Notebook: redesigning a nanobody against a Rhodospirillales glutaredoxin

The problem at this site is one of mixed chemistry. The target, a glutaredoxin from Rhodospirillales, offers a greasy, partly aromatic surface, but polar side chains and exposed backbone groups lie among the nonpolar ones. A binder has to cover the first without leaving the second unsatisfied. Glutaredoxins are small enzymes that use glutathione to reduce disulfide bonds. The structures here are computed models, and whether each mutation helped or hurt binding was likewise predicted by computation, never checked by experiment.

Target sequence: MKVEIYTKETCMFCHKAKAWFAEHNIPYEEKDVGTTAAFSAMQERVPGAKTVPQILIDGHVIGGWDNLSAYAEPILKKLRTAYPA
Starting nanobody sequence: DVQLVESGGGLVQAGGSLGLSCAASGTDSRYYIVGWYRQAPGKQREMVATSLNSFVEIYADSAKGRFTISRDNAKNTVYLQMNSLKPEDTAVYYCNYRSIYGPSGGESYWGQGTQVTVSS

Co-folded model of the target and the binder:
Amino acid sequence: MKVEIYTKETCMFCHKAKAWFAEHNIPYEEKDVGTTAAFSAMQERVPGAKTVPQILIDGHVIGGWDNLSAYAEPILKKLRTAYPA
Amino acid sequence: DVQLVESGGGLVQAGGSLGLSCAASGTDSRYYIVGWYRQAPGKQREMVATSLNSFVEIYADSAKGRFTISRDNAKNTVYLQMNSLKPEDTAVYYCNYRSIYGPSGGESYWGQGTQVTVSS
């Protein structure tokens, strides 16, 4: 189960999302979109995304911090099948 | 112009089953969090099931083990299979689409609802 997070350096919600995964000992791959090329690459994978963070788990688009935080418990439960506490 | 049309409601005896459908037009269901909600007379609308991009499905306690949310991307349609129906499941059922790309704008759409009536 692979977690990917598209981020920018000056993004508060990106820091919140990364902190959430770190707190729960879930490994993630951070993908910086600080260049126009990198942002465009993100949008090819998540059409319609205008902001960061964008979170994907096993290629499924989860969305940003609002979705991660709103559905944290069921998301964590599913992540624990691959990453036991 | 996004439109959602629920169908599949009707009258069923307790213990029976119904399959609800939510057909979407004007958008792509893959980019939405999709939920089924219900409202019984004199009660507030409540979540029954939610699908987060086929990764996580969330059910209300009253629905767990009896209801299943699913998606057919080819038909741009989301389903709610309801089994072991009880009289307390009697309500108008609504589908709801909410953009998966976060809260900017808070884009949300509702269908007009389909009536489910469970007789004892």
């Amino acid at each position: 189960m692979k977690v990917e997070i598209y981020t920018k350096e000056t993004c508060m919600f990106c820091h919140k999302a990364k902190a959430w995964f770190a707190e729960h000992n879930i490994p993630y791959e951070e993908k910086d979109v600080g260049t126009t090329a990198a942002f465009s690459a993100m949008q090819e994978r998540v059409p319609g995304a205008k902001t960061v963070p964008q979170i994907l788990i096993d290629g499924h688009v989860i969305g940003g911090w609002d979705n991660l935080s709103a559905y944290a418990e069921p998301i964590l439960k599913k992540l624990r099948t691959a990453y036991p506490a | 112009d996004v439109q959602l049309v629920e169908s599949g409601g009707g009258l069923v005896q307790a213990g029976g089953s119904l399959g609800l459908s939510c057909a979407a037009s004007g958008t792509d269901s893959r980019y939405y969090i999709v939920g089924w909600y219900r409202q019984a007379p004199g009660k507030q609308r409540e979540m029954v099931a939610t699908s987060l991009n086929s990764f996580v499905e969330i059910y209300a306690d009253s629905a767990k083990g009896r209801f299943t949310i699913s998606r057919d991307n080819a038909k741009n349609t989301v389903y709610l299979q309801m089994n072991s129906l009880k009289p307390e499941d009697t309500a108008v059922y609504y589908c709801n689409y909410r953009s998966i790309y976060g809260p900017s704008g808070g884009e949300s759409y509702w269908g007009q609802g389909t009536q489910v009536t469970v007789s004892s």

Residues are numbered sequentially along each chain, not by an antibody scheme. On the target, Ile62, Tyr71, Pro74 and Ile75 formed much of the nonpolar surface, with Val61 and Pro47 further along. His60, Asn67 and Lys78 added polar character. The starting nanobody met this surface with all three of its binding loops: Tyr31 and Ile33 from CDR1, residues 50 to 58 from CDR2, and Arg98, Ile100 and Tyr101 from CDR3. Each step below tested mutations on the best design so far.

1. Step 1 made L52R/V56E in CDR2. The binder's Leu52 had rested against target Ile62, Tyr71 and Ile75, and its Val56 against Pro74 and Ile75. The pair was predicted to be very harmful, so the starting design stayed in place. Neither new side chain settled into a position the model could place with confidence. A likely reason is that two charged groups had replaced two greasy ones on a largely nonpolar surface, though the step cannot say which mutation did more damage.

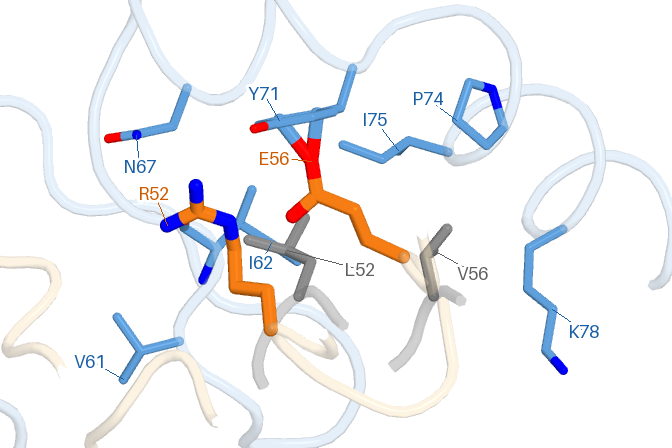
Close-up of L52R/V56E, with the old side chains in gray, the new ones in orange and target residues including Ile62, Tyr71, Pro74 and Ile75 in blue. The close-ups each come from a single predicted structure, whose polar contacts are dashed; some don't hold up in repeat predictions, and the text doesn't count them.

2. Step 2 tested T50K. Thr50, in CDR2, had lain against the ring of target Tyr71. The mutation was predicted to be harmless, with binding about level, and the starting design was kept. Lys50 formed a hydrogen bond to Tyr71, while the binder's Arg98 lost the one it had made to that same residue. One polar contact may simply have stood in for the other.

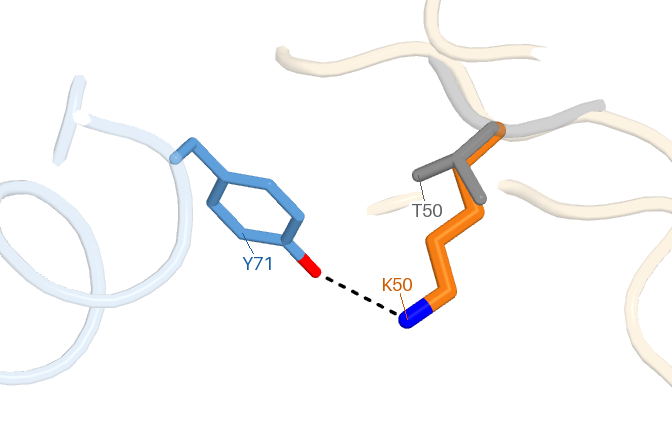
Close-up of T50K beside target Tyr71.

3. Step 3 introduced N53D in CDR2. Asn53 had made two hydrogen bonds to the target, one from its own backbone to His60 and one from its side chain to the backbone of Val61. Predicted binding hardly moved: the mutation looked harmless and was not adopted. Asp53 kept the backbone bond to His60, but its side chain now bonded to His60 instead of Val61. Exchanging one polar partner for another probably left the balance much as it was.

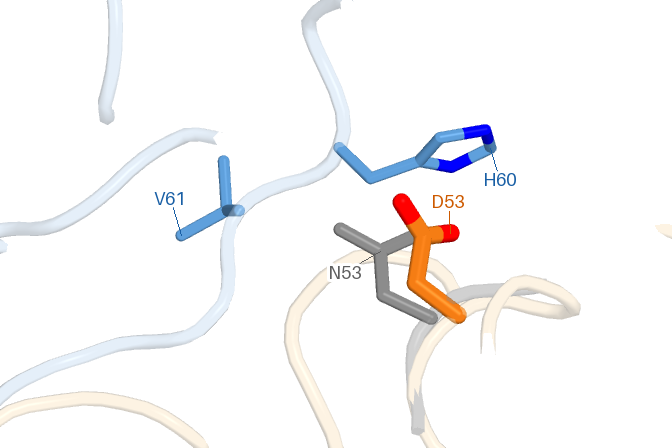
Close-up of N53D with target residues His60 and Val61.

4. Step 4 was Y31L, in CDR1. Tyr31 had sat against target Pro47. This too was predicted to be harmless, neither gaining nor losing much, and Tyr31 remained. Leu31 still touched Pro47, which suggests that a nonpolar side chain could serve there without an aromatic ring.

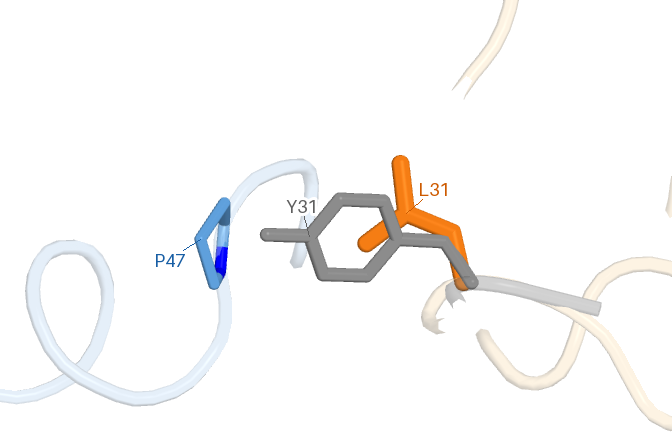
Close-up of Y31L near target Pro47.

5. Step 5 placed a charged residue at the end of CDR2 with I58K. Ile58 had made nonpolar contact with target Tyr71 and Pro74. The mutation was predicted to be helpful, by a clear margin, and Lys58 became part of the best design so far. Its side chain hydrogen-bonded to the backbone of Ala70 and still lay along Tyr71, though contact with Pro74 was gone. Nearby, Thr50 gained a hydrogen bond to Tyr71 and Val56 began to touch it, while Leu52 lost Ile75 and Arg98 lost its bond to Tyr71. The likely benefit is that a long, polar-tipped side chain could satisfy a backbone group and keep contact with the ring.

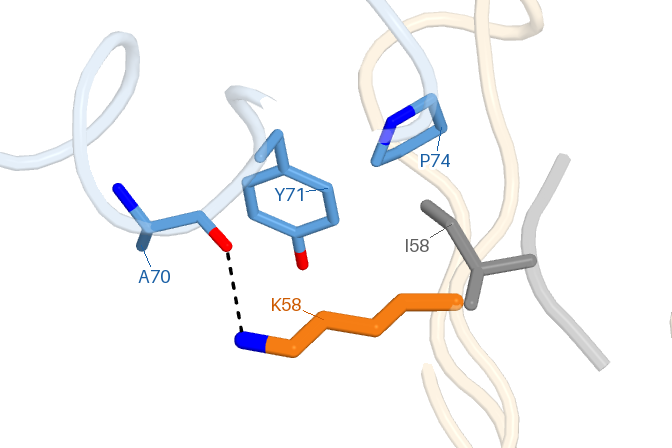
Close-up of I58K with target residues Ala70, Tyr71 and Pro74.

6. Step 6 returned to that position with K58W. Lys58 had been bonded to the backbone of Ala70 and resting on Tyr71. Tryptophan was predicted to be very harmful, and Lys58 was retained. Trp58 met Glu73 and Pro74 instead, giving up both earlier contacts. Around it, Thr50 touched Tyr71 without its hydrogen bond, Val56 left Tyr71, and Tyr101 lost its bond to the backbone of Pro47, although Arg98 regained one to Tyr71. The bulky ring probably could not fit where the slimmer lysine had, and it disturbed its neighbors.

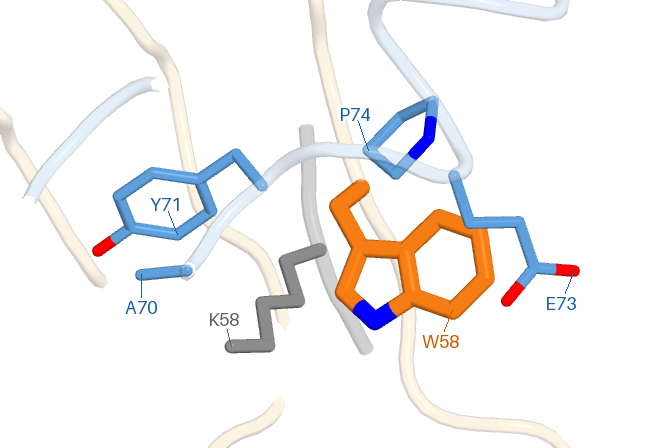
Close-up of K58W with target residues Ala70, Tyr71, Glu73 and Pro74.

7. Step 7 tried K58Y at the same place, again replacing the side chain that reached the Ala70 backbone and Tyr71. Here the mutation was predicted to be harmful, though less severely than tryptophan, and lysine stayed. Tyr58 kept its contact with target Tyr71 but made no hydrogen bond to Ala70. Losing that bond is the most likely cost, since contact with the ring survived.

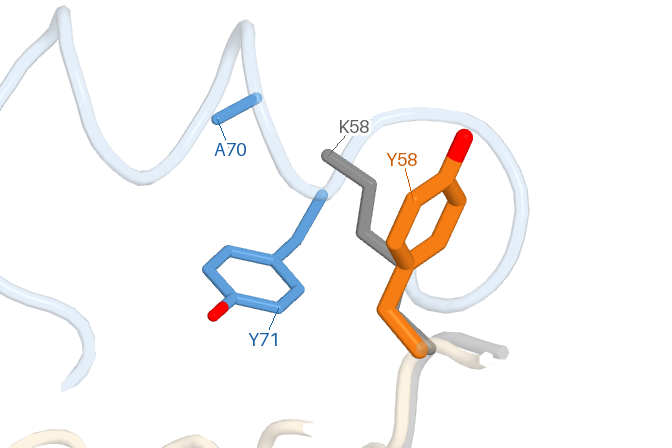
Close-up of K58Y with target residues Ala70 and Tyr71.

8. Step 8 changed the aromatic residue in the middle of CDR2 with F55I. Phe55 had covered target Ile57, His60, Ile62 and the chain of Lys78, and its backbone had hydrogen-bonded to Lys78. The prediction was plainly harmful, and Phe55 was kept. Ile55 still reached His60, Ile62 and Lys78, but it lost Ile57 and the backbone bond. The smaller side chain, with no aromatic ring, probably covered less of this patch.

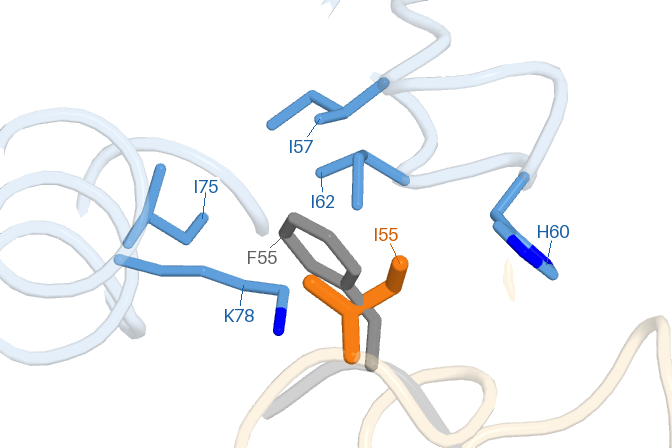
Close-up of F55I with target residues including Ile57, His60, Ile62 and Lys78.

9. Step 9 combined L52H/V56I. In the best design so far, Leu52 had touched target Ile62 and Tyr71, and Val56 had touched Tyr71, Pro74 and Ile75. Together the mutations were predicted to be very harmful, and neither was carried forward. His52 hydrogen-bonded to the backbone of Val61 and met Ile62 and Asn67, but left Tyr71. Ile56 held all of valine's contacts and added Lys78. In CDR3, Tyr101 lost its contacts with Pro47. The more polar histidine may have suited the greasy pocket poorly, but the pair was never separated.

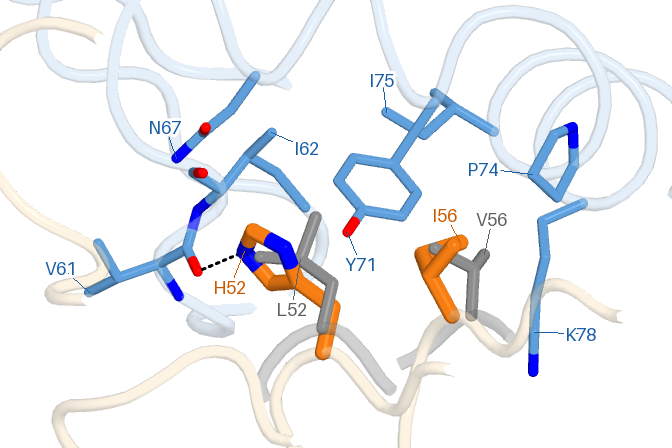
Close-up of L52H/V56I with target residues including Val61, Ile62, Asn67, Tyr71 and Ile75.

10. Step 10 made T50E/F55N. Thr50 had been hydrogen-bonded to target Tyr71, while Phe55 had covered Ile57, His60, Ile62 and Lys78, with a backbone bond to Lys78. The pair was predicted to be harmless, leaving binding about where it was, and the best design so far did not change. Glu50 kept a hydrogen bond to Tyr71. Asn55 bonded to His60 and lay against it, and the backbone bond to Lys78 remained. Leu52 also reached Asn67, and Arg98 bonded to Tyr71. New polar contacts may have made up for the lost greasy cover, but one mutation could be hiding the effect of the other.

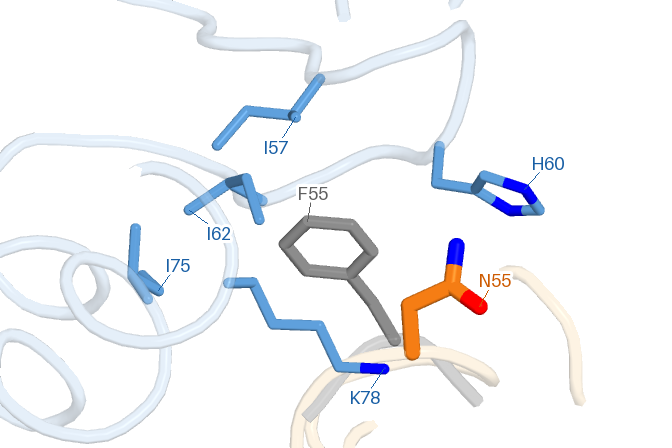
Close-up of the F55N part of this step, with target residues including Ile57, His60, Ile62 and Lys78.

11. Step 11 tested Y31H in CDR1, where Tyr31 had been resting against target Pro47. It was predicted to be harmless, with no real change, and tyrosine was retained. His31 held no lasting contact with the target. That its loss cost so little suggests the Pro47 contact contributed little in this design.

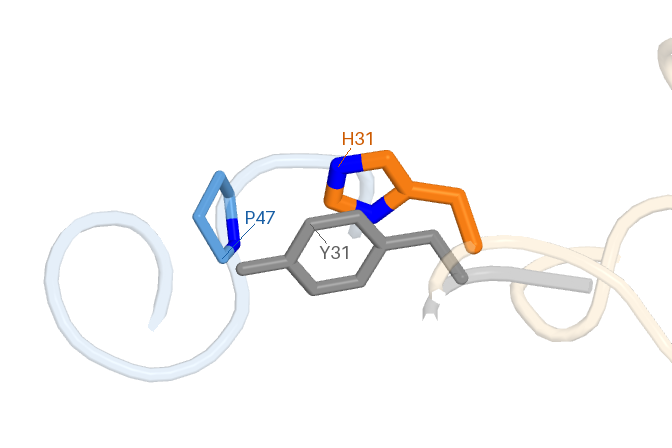
Close-up of Y31H near target Pro47.

12. Step 12 was I33T, also in CDR1. Ile33 had pressed against target Tyr71. The mutation was predicted to be harmful, to a plain degree, and Ile33 stayed. Thr33 made only marginal contact with Tyr71 and Asn67, although Leu52 now touched Asn67 as well. A smaller, more polar side chain probably gave the aromatic ring too little nonpolar cover.

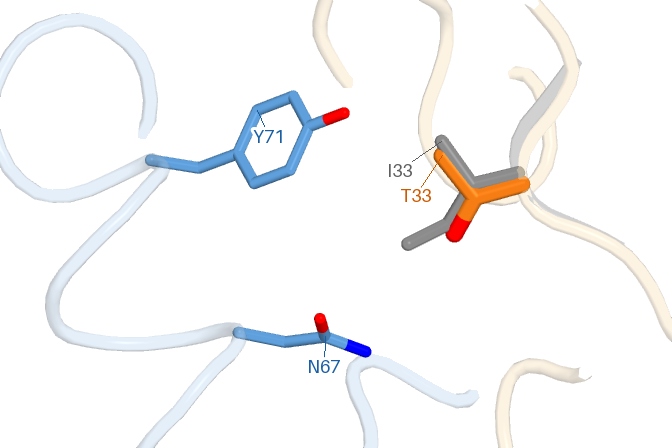
Close-up of I33T with target residues Asn67 and Tyr71.

13. Step 13 changed position 52 alone, with L52S. Leu52 had been in contact with target Ile62 and Tyr71. The prediction was very harmful, and leucine was kept. Ser52 still touched Tyr71 but no longer reached Ile62. With no second mutation to share the blame, the likely cause is the loss of a sizeable greasy side chain.

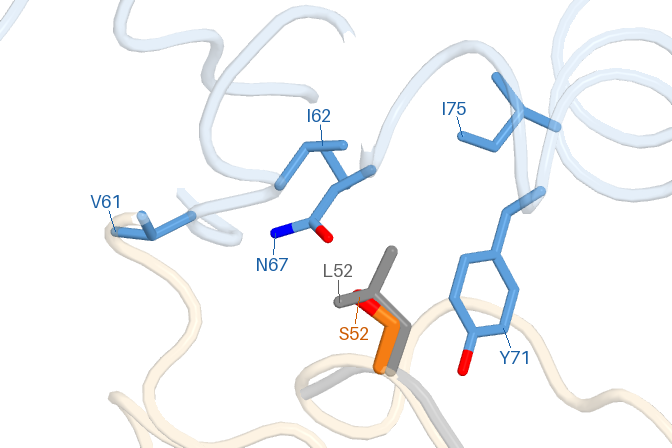
Close-up of L52S with target residues including Ile62, Asn67, Tyr71 and Ile75.

14. Step 14 tested N53D again, now with Lys58 present. In this design Asn53 had bonded through its side chain to the backbone of target Val61. Once more the mutation was predicted to be harmless, with little shift either way, and Asn53 remained. Asp53 kept the bond to Val61 and added two to His60, one from its backbone and one from its side chain. The contacts alone do not explain why these extra bonds brought no predicted gain.

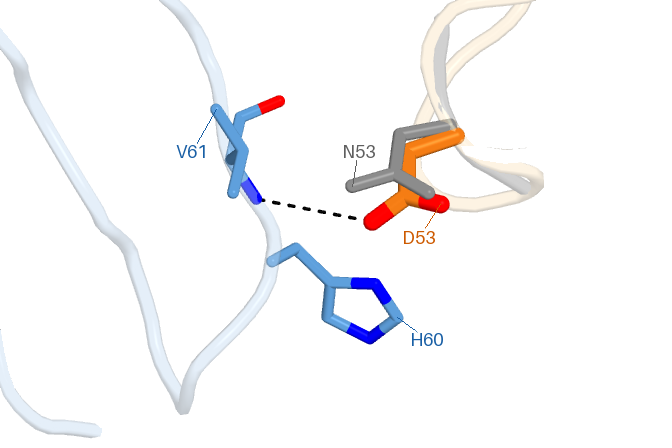
Close-up of N53D, tested alongside Lys58, with target residues His60 and Val61.

15. Step 15 paired Y31H/Y101R. Tyr31 had touched target Pro47. Tyr101, in CDR3, had covered Val46, Pro47, Gly48 and Ala49, and its side chain had bonded to the backbone of Pro47. The pair was predicted to be harmless, roughly matching the best design so far, which was kept. His31 again held no lasting contact. Arg101 lost Ala49 but kept the rest, including the bond to Pro47, and its backbone gained one to Gln54; Thr50 also came to rest on Tyr71. Arginine's long side chain probably replaced much of what tyrosine had done.

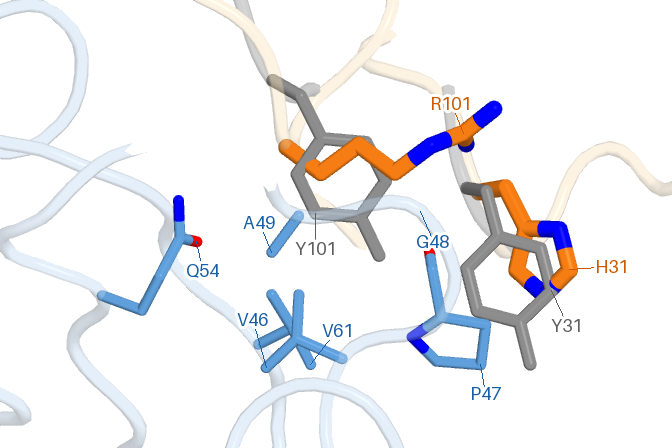
Close-up of Y31H/Y101R with target residues including Val46, Pro47, Gly48, Ala49 and Gln54.

16. Step 16 altered the CDR3 loop with Y101P/P103G. Tyr101 had made the contacts just described, from Val46 to Ala49, while Pro103 had no lasting contact with the target. The pair was predicted to be helpful, clearly so, and both mutations were carried forward. Pro101 still touched Val46, Gly48 and Ala49 but lost Pro47 and the bond to its backbone. Gly103 made no lasting contact either. Elsewhere, Tyr31 gained Val61 and Asn53 gained His60. Since proline stiffens a chain and glycine loosens it, a change in loop shape may be the reason, but the direct contacts do not prove it or separate the two mutations.

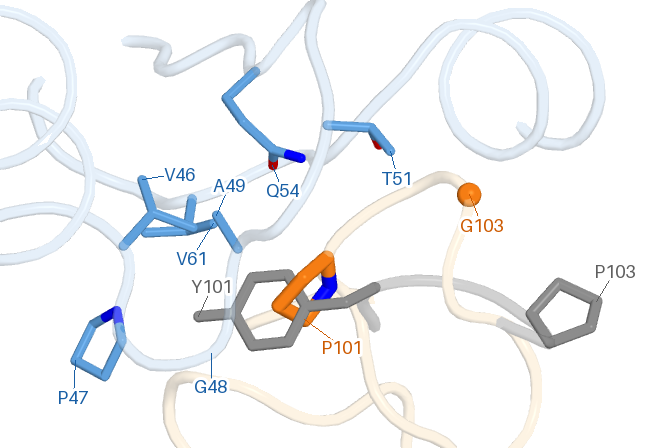
Close-up of Y101P/P103G with target residues including Val46, Pro47, Gly48, Ala49 and Gln54.

17. Step 17 put a large, charged side chain in CDR2 with N53R. Asn53 had lain against target His60 and bonded to the backbone of Val61. This was predicted to be very harmful, and asparagine was retained. Arg53 touched Val61 but lost the hydrogen bond and His60. Tyr31 lost Val61, Ile100 lost Ile62 and Pro101 lost Ala49, while Val56 gained Lys78. The long side chain was probably too big for this spot and pushed neighboring contacts out of place.

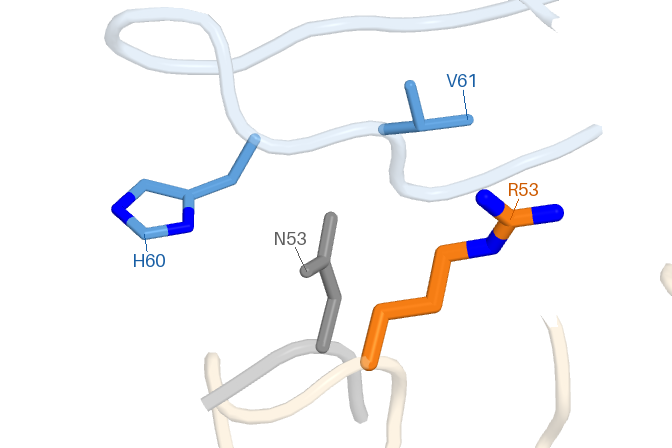
Close-up of N53R with target residues His60 and Val61.

18. Step 18 made the much smaller change N53S, at the residue that had touched target His60 and bonded to the Val61 backbone. It was predicted to be helpful, by a plain margin, and Ser53 was adopted. Its side chain kept the bond to the backbone of Val61, and its own backbone bonded to His60, although the side chain's contact with His60 was gone. A compact polar group probably met the local need with less bulk.

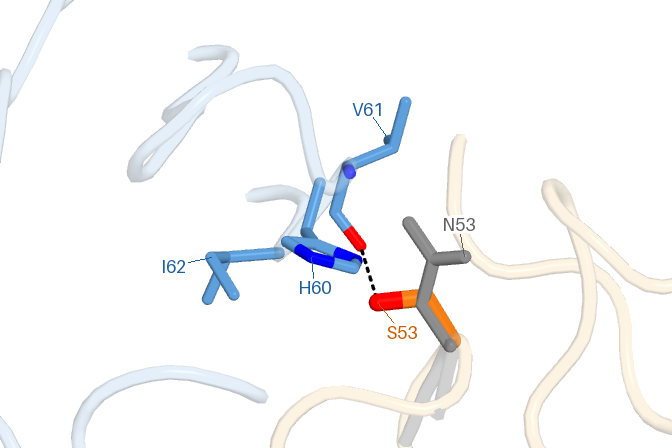
Close-up of N53S with target residues His60, Val61 and Ile62.

The best design overall was the one from step 18, which combined N53S, I58K, Y101P and P103G. It was predicted to bind far better than the starting nanobody, and its interface was modelled with confidence.

Final nanobody sequence: DVQLVESGGGLVQAGGSLGLSCAASGTDSRYYIVGWYRQAPGKQREMVATSLSSFVEKYADSAKGRFTISRDNAKNTVYLQMNSLKPEDTAVYYCNYRSIPGGSGGESYWGQGTQVTVSS

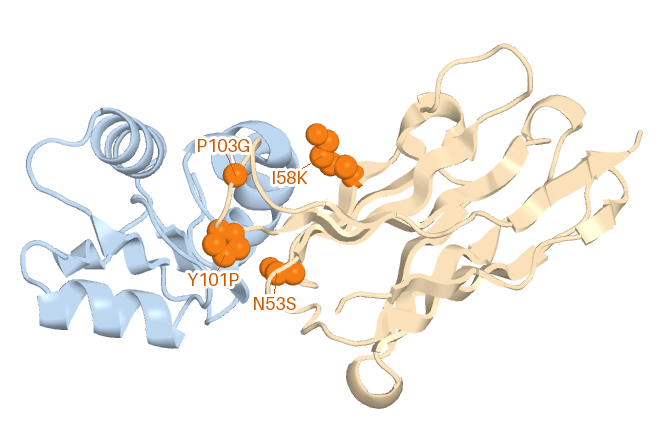
The whole final complex, with the target in pale blue, the nanobody in pale orange and the side chains that differ from the start shown as orange spheres.

What this target wants, according to the predictions, is a greasy center with polar groups placed precisely around it. Position 52 carried much of the interface and favored leucine against Ile62 and Tyr71: serine alone was very harmful, and arginine and histidine did badly in pairs. Position 33 favored isoleucine over threonine against Tyr71. Position 55 favored phenylalanine over isoleucine, although asparagine held level when paired with T50E, so the need for an aromatic ring is not settled. Valine at 56 touched Tyr71, Pro74 and Ile75, but its replacements were never tested alone.

Position 58 favored lysine, which bonded to the Ala70 backbone while lying along Tyr71; isoleucine, tyrosine and especially tryptophan lacked that bond and fared worse. Position 53 favored a small polar side chain that bonds to the Val61 backbone. Serine did best, asparagine and aspartate were about equal, and arginine was very harmful. Position 50 accepted lysine, and glutamate within a pair. Position 31 accepted leucine and histidine, though neither was tried after the CDR3 change brought Tyr31 into contact with Val61. In CDR3, proline at 101 with glycine at 103 was favored as a pair, and the credit cannot be divided.

The predictions therefore favor keeping the greasy residues at 33 and 52, with good reason to keep Phe55 too, and placing compact or well-aimed polar groups where the target's backbone is exposed. They advise against polar substitutions at 52, bulky aromatics at 58 and a long charged side chain at 53.